# Designing a minibinder for the Trichuris glycine cleavage system H protein

The target is the glycine cleavage system H protein from Trichuris.

Target sequence: MEKACTCPFRAKRLYTDKHEWVLINGQEGTVGISDYAQEALGELVYVQLPEVGTSLKQFAESCVVESVKAASDVYSPVSGTVTEVNNSLEETPSLVNKSCLDNGSTLLAKGWLYKLKLSEPSELEKLLDETKYERLVEKLRADE

Starting binder sequence: QSPKELRAERAEIRAYMFRIEILIDRGEKKKARRLLRVMQRKFKNSGNKRFIRNVVKYIERLLQ

A model of the two together, with the target as the first chain:
């Protein structure tokens, strides 16, 4: 019988009600926007990323993402210090829109916005798990 | 150009893109292409060079 579990811990994805996600792996958080958000914006043509070394507070503005139709501010899901930014988005902002490749393809590594070192792990308790976020999206789509 | 001015300018360019997409949806590609050239001329010296390049590429794909 093949063992299905390859490790005892997998990265955990949590959400804000403004459609940001953070993928938690130890003290590292990787930040992006949800599939709902990228669908609502359409193809991105511009991103403004934070500088490496920037200290962010939970729910503070961290990025700007823009399509031909709209601009949206991105709010950091958690407090922390920015350790890495996805420089590929300066030339190819539409990598964010490749949500269908998020399911284990190589493009998961290309659609994220920035990474940070968490400064306040207790903040994760304020975020939505995947089930609660899916419920939020269902309500929004029902009201559209 | 200041950051605020650049952001406001991007909103102005998006207004052009909205009108261009309507023309494309109606099948009026010659009018859409003409309006795209009007936009490019108006913002020829803009500090939003990367943004403008990407919106032009986006529209050119729709016009193919």

All structures and binding effects described here are computational predictions, and none comes from an experiment.

## The binder's first and third helices

What happens with R10W/V55I/R61H? Binder R10, in helix 1, lies against target Y46 and forms a salt bridge with E66. In helix 3, V55 touches target V45 and V68, and R61 pairs with target E43. The design is predicted to bind much more weakly, and no reliable complex emerges. Losing positive charge opposite the glutamates is a plausible cause, though the mutations cannot be judged separately.

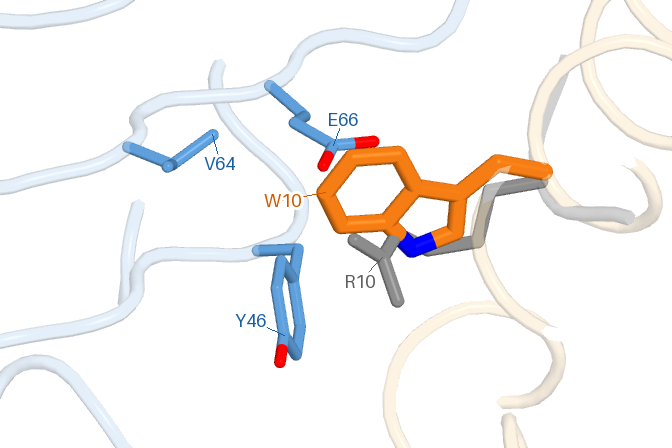
R10W is overlaid on the parent's pose near target Y46, V64 and E66, with the old side chain gray, the new one orange and target residues blue. Only one of the repeated predictions is pictured each time, with dashes for its possible hydrogen bonds; the text follows the consensus of the predictions, so the two can differ.

How does A15G/F51M/K57E fare? Of these binder residues, only F51 has steady contacts, resting on target V45 and Y46. Predicted binding is far weaker, and the binder's position becomes uncertain. Glycine may destabilize helix 1, but any of the mutations could contribute.

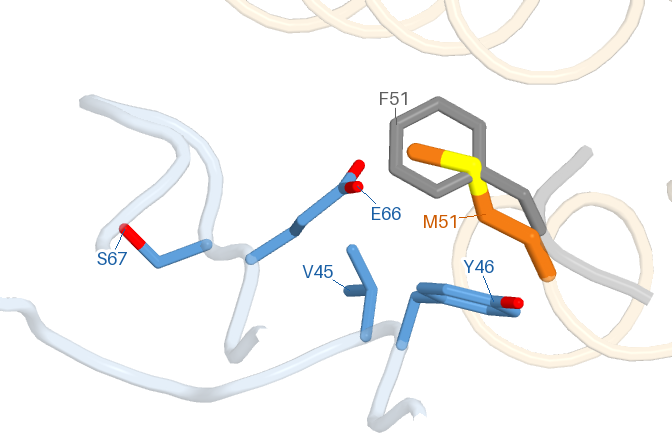
F51M is shown with target V45, Y46, E66 and S67.

What about M17F/N54D/V55L? Binder M17 and V55 both touch target V68, while N54 hydrogen-bonds to the backbone of target V45. This design is predicted to bind much more weakly, with no dependable placement. Larger side chains may crowd V68, and aspartate lacks asparagine's hydrogen-bond donor.

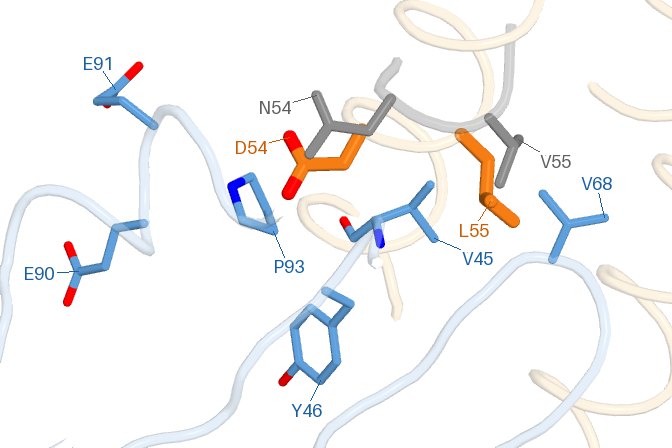
N54D and V55L appear with target V45, Y46, V68, E90, E91 and P93.

Does F18Q/R26A/R50L make a difference? Binder F18 and R26 have no lasting target contacts, while R50 lies against target Y46 and E90. Predicted binding is about unchanged, so the parent sequence stays. L50 still meets E90, Q18 grazes target K69, and binder R53 gains a hydrogen bond to the backbone of target E91. Small gains and losses may cancel.

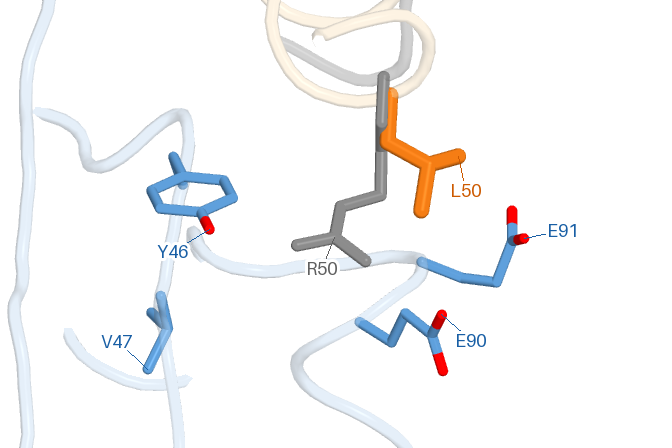
R50L is shown with target Y46, V47, E90 and E91.

## The surface around target V45, Y46 and V68

What follows from F51L/N54T/V55F? All these helix 3 residues touch target V45, with N54 also bonding to its backbone. The model predicts much weaker binding and cannot settle on an arrangement. Threonine may be too short to keep the hydrogen bond, and phenylalanine too large for position 55.

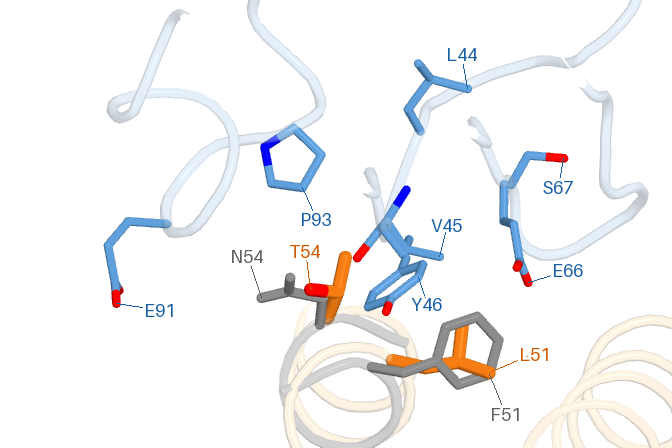
N54T and F51L are overlaid on the parent's pose beside target L44, V45, Y46, E66, S67, E91 and P93.

Where does R7K/E21M/F51H lead? Binder R7 forms a salt bridge with target D73, E21 brushes V68, and F51 covers V45 and Y46. The design is predicted to bind more weakly. K7 loses the bridge, and although M21 now rests on V68, binder V55 no longer does. H51 keeps the old neighbors, but its polar ring may suit this hydrophobic patch less well.

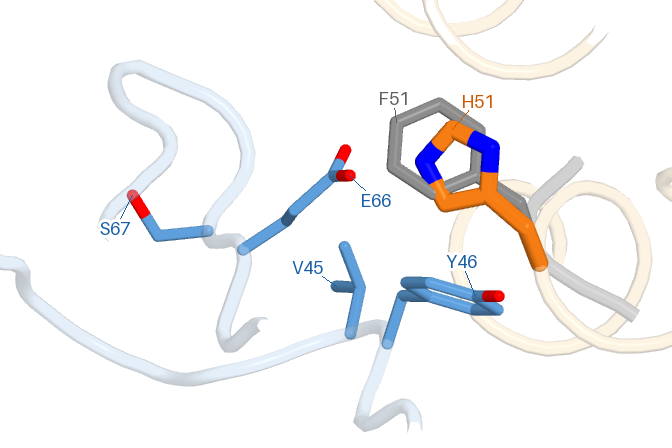
F51H is drawn beside target V45, Y46, E66 and S67.

And M17A/F18Q/R26A? Of these helix 1 residues, only M17 regularly touches the target, at V68. The design is predicted to bind more tightly and becomes the parent sequence. A17 still meets V68, and Q18 hydrogen-bonds to the backbone of target V68 and K69. Since F18Q/R26A brought no net gain alongside R50L, the small alanine may be what lets glutamine reach this loop.

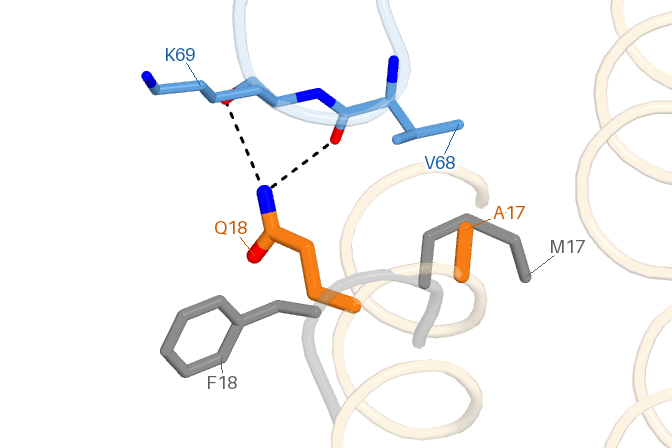
F18Q and M17A are shown with target V68 and K69.

## The charged contacts and their neighbors

What does R10A/R14K/E21K do? Binder R10 and R14 both form salt bridges with target E66. R10 also touches Y46, R14 touches V68 and A70, and E21 skims V68. Binding is predicted to be far weaker, without a trustworthy complex. Alanine cannot pair with E66, and lysine probably cannot reproduce the reach and hydrogen bonding of arginine.

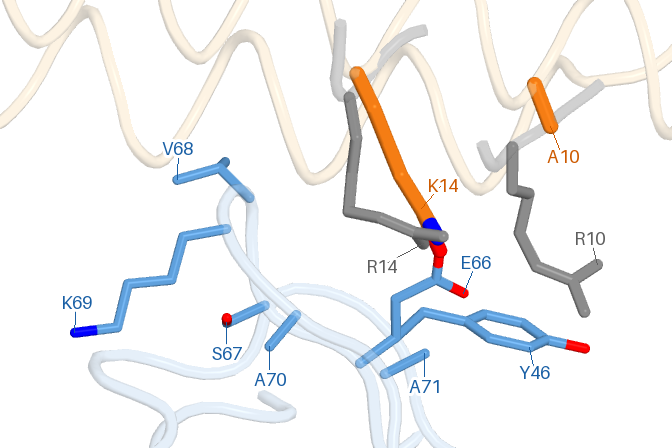
R14K and R10A appear with target Y46, E66, S67, V68, K69, A70 and A71.

How does the interface respond to R7Y/F51Y/R61E? Binder R7 and R61 pair with target D73 and E43 respectively, and F51 sits on V45 and Y46. The design is predicted to bind much more weakly. Y7 only brushes target E66 and A71, while Y51 keeps the old contacts and adds E66. E61 puts a negative charge close to E43, and this switch from attraction to repulsion is a likely contributor.

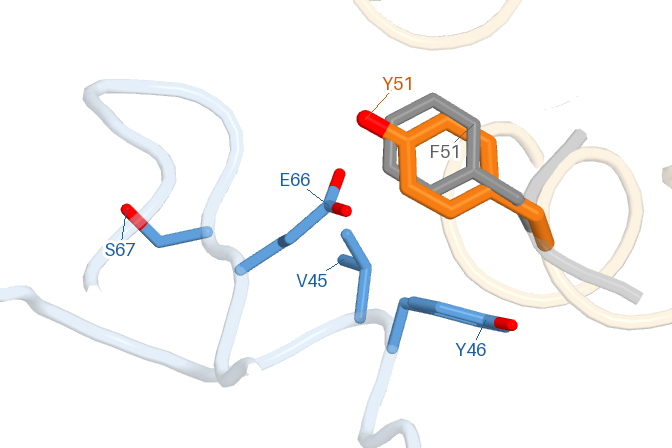
F51Y is shown with target V45, Y46, E66 and S67.

Does P3R matter? Binder P3, at the start of helix 1, makes no sustained target contact. Predicted binding stays about the same, and the mutation is not kept. R3 just reaches target Q48, apparently too lightly to help.

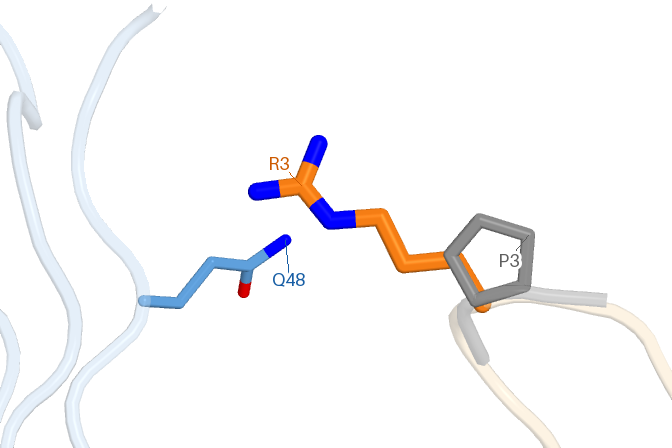
P3R is drawn with target Q48.

What comes of R50T/V55R/R61L? In this parent sequence, R50 forms salt bridges with target E90 and E91, V55 touches V45 and V68, and R61 pairs with E43. Much weaker binding is predicted, and the docking is unresolved. The design gives up salt bridges and places a long, charged side chain against valines, either of which could be costly.

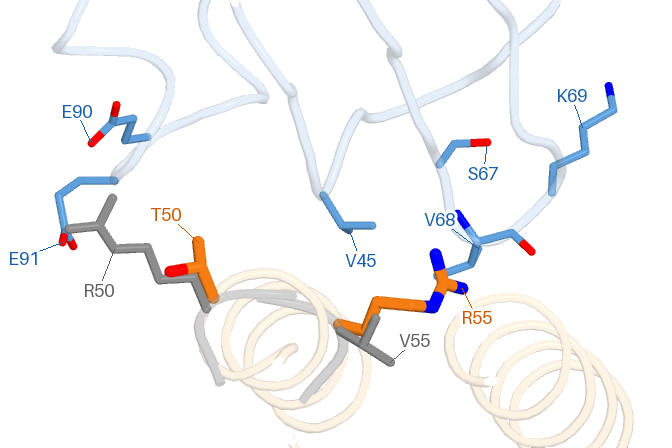
R50T and V55R are overlaid on the parent's pose near target V45, S67, V68, K69, E90 and E91.

## Side chains facing the target's valines

What is the effect of A17V alone? Binder A17 sits against target V68. The design is predicted to bind more weakly. V17 keeps that contact, but binder Q18 loses its backbone hydrogen bonds and V55 loses touch with V68. The branched side chain seems to hold the target loop away, which fits the idea that position 17 should be small.

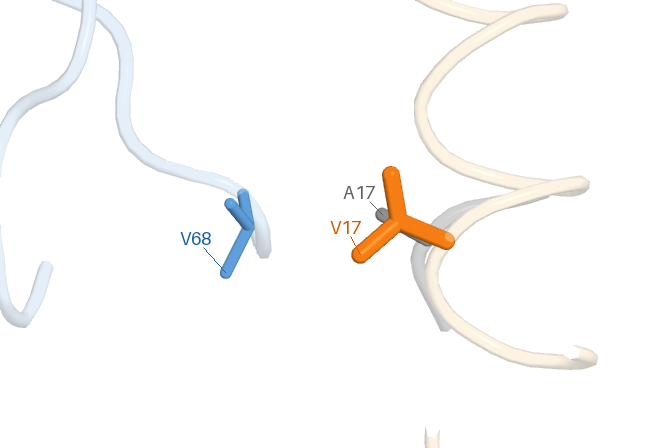
A17V is shown beside target V68.

And F51M alone? Binder F51 rests on target V45 and Y46. This design is predicted to bind more tightly, and it becomes the parent sequence. M51 touches the same residues, while the binder's R7 bridge to D73 and V55 contact with V68 disappear. The contacts do not explain the gain, though flexible methionine may fit better than a rigid ring. The result also suggests that F51M was not the problem in A15G/F51M/K57E.

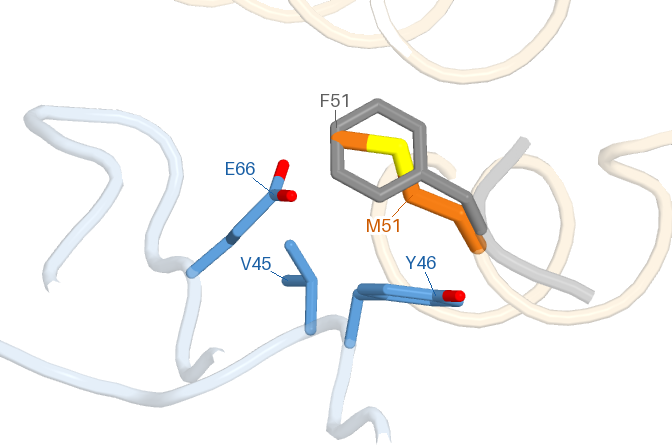
F51M appears with target V45, Y46 and E66.

## The binder's second helix and the interface rim

What happens with R34A/R41E/K57E? Binder R34 and R41 lie in helix 2 and K57 in helix 3, all without regular target contacts. Tighter binding is predicted, and all three mutations pass into the parent sequence. The new residues also stay clear of the target, but binder R50 gains a salt bridge with target E91, and R53 a hydrogen bond to its backbone. Reducing the binder's excess positive charge may steady its helices, though no single mutation can be credited.

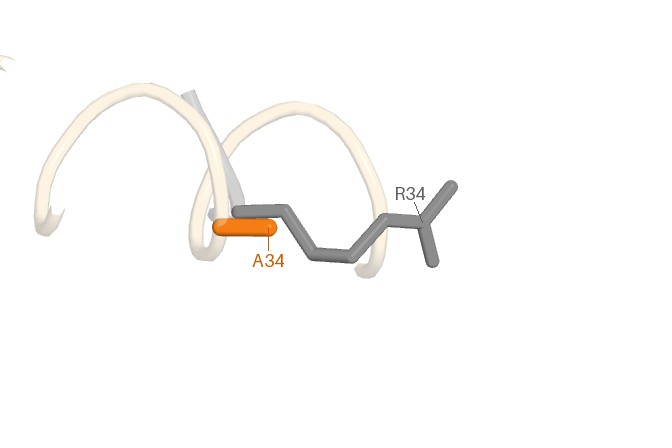
R34A is shown with no target residue near enough to draw.

How about Q40K/M51F/Y58V? Binder Q40 has no steady partner, M51 touches target V45 and Y46, and Y58 lies across E43 and V68. The design is predicted to bind more weakly. K40 stays out of contact, F51 keeps the same neighbors, and V58 only grazes E43, V45 and V68. Binder R14 gains contact with K69, and V55 with V68, but these apparently cannot offset losing the tyrosine ring and the previously favored methionine.

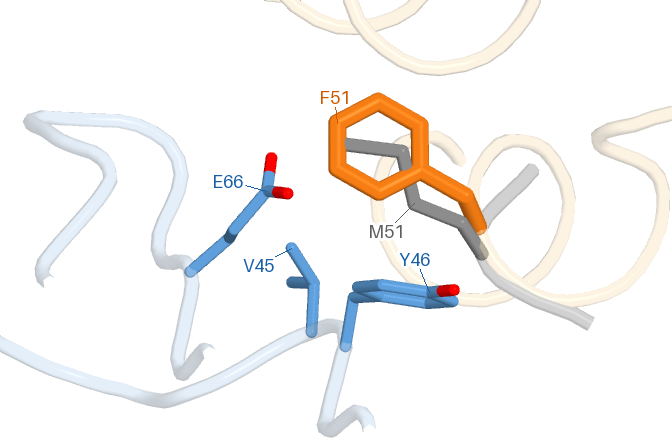
M51F is drawn with target V45, Y46 and E66.

## The arginines facing the target's glutamates

What does R10L/R14L/R61H bring? Binder R10 and R14 pair with target E66, R10 also hydrogen-bonds to Y46, and R61 pairs with E43. The prediction is for far weaker binding, with no credible placement. Leucine can imitate arginine's hydrocarbon stem but not its charged tip, so the glutamates probably lose partners they need.

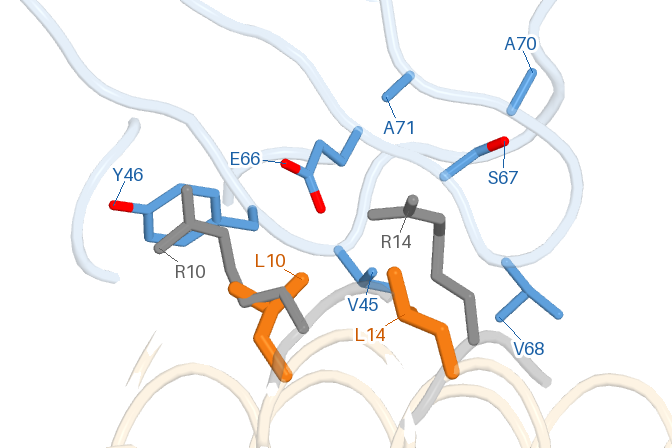
R14L and R10L appear with target V45, Y46, E66, S67, V68, A70 and A71.

Where does R10M/E21P/R50L leave the design? Binder R10 engages target Y46 and E66, E21 lightly touches V68, and R50 bridges to E90 and E91. It is predicted to bind much more weakly. M10 retains only nonpolar contact with Y46, P21 leaves the target, and L50 just skims the glutamates. Binder V55 regains V68, but Q18 loses its bond to that residue's backbone. The missing E66 bridge and a proline disturbing helix 1 are both plausible causes.

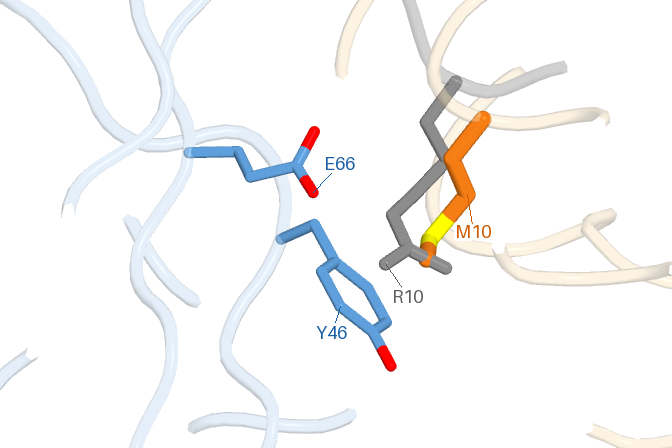
R10M is shown with target Y46 and E66.

What about A26R/N45H/R50L? Binder A26 and the binder's loop residue N45 make no steady contacts, while R50 pairs with target E90 and E91. Predicted binding is essentially unchanged, and the parent sequence stands. R26 and H45 remain away from the target, and L50 only brushes the glutamates. The R50 bridges therefore seem dispensable, which shifts suspicion in R10M/E21P/R50L toward helix 1.

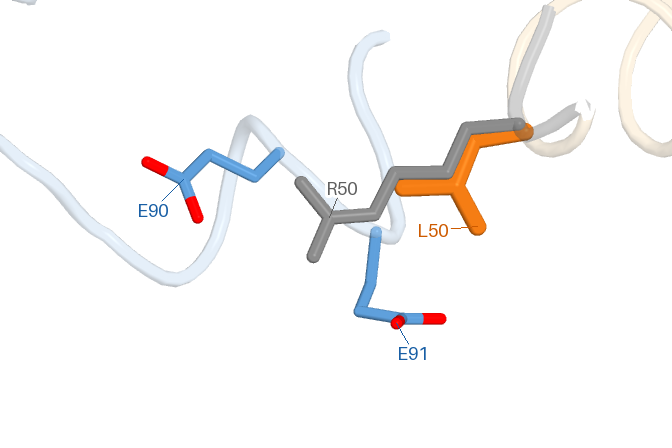
R50L is drawn beside target E90 and E91.

## What this target wants from a binder

The best design carries M17A/F18Q/R26A/R34A/R41E/F51M/K57E. It is predicted to bind much more tightly than the starting binder, and its interface is modelled with confidence.

Final binder sequence: QSPKELRAERAEIRAYAQRIEILIDAGEKKKARALLRVMQEKFKNSGNKRMIRNVVEYIERLLQ

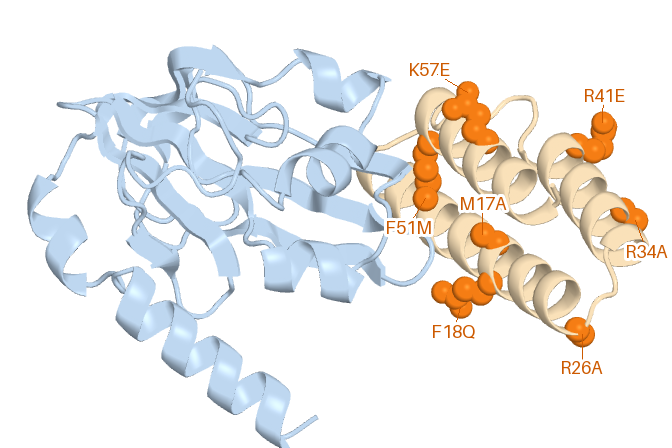
The final complex shows the target in pale blue, the binder in pale orange and the side chains that differ from the start as orange spheres.

The predictions favor a binder that covers target V45, Y46 and V68 with closely fitting side chains and meets the surrounding glutamates with arginines. On helix 1, that means R10 and R14 facing target E66, a small alanine at 17, and a glutamine at 18 that can bond to the backbone of target V68 and K69.

On helix 3, they favor methionine at 51 against target V45 and Y46, asparagine at 54 for the V45 backbone, and a compact valine at 55. Binder Y58 covers target E43 and V68, R61 pairs with E43, and R53 engages E91. Binder position 50 tolerates leucine, and the R7 bridge to target D73 appears optional. Less positive charge away from the interface may also help.

The predictions argue against extra bulk at binder positions 17 and 55, replacing the arginines at 10, 14 and 61, an acid facing target E43, and glycine or proline in the middle of helix 1. Only the preferences at 17 and 51 rest on single mutations, so the others are inferences from mutations made together.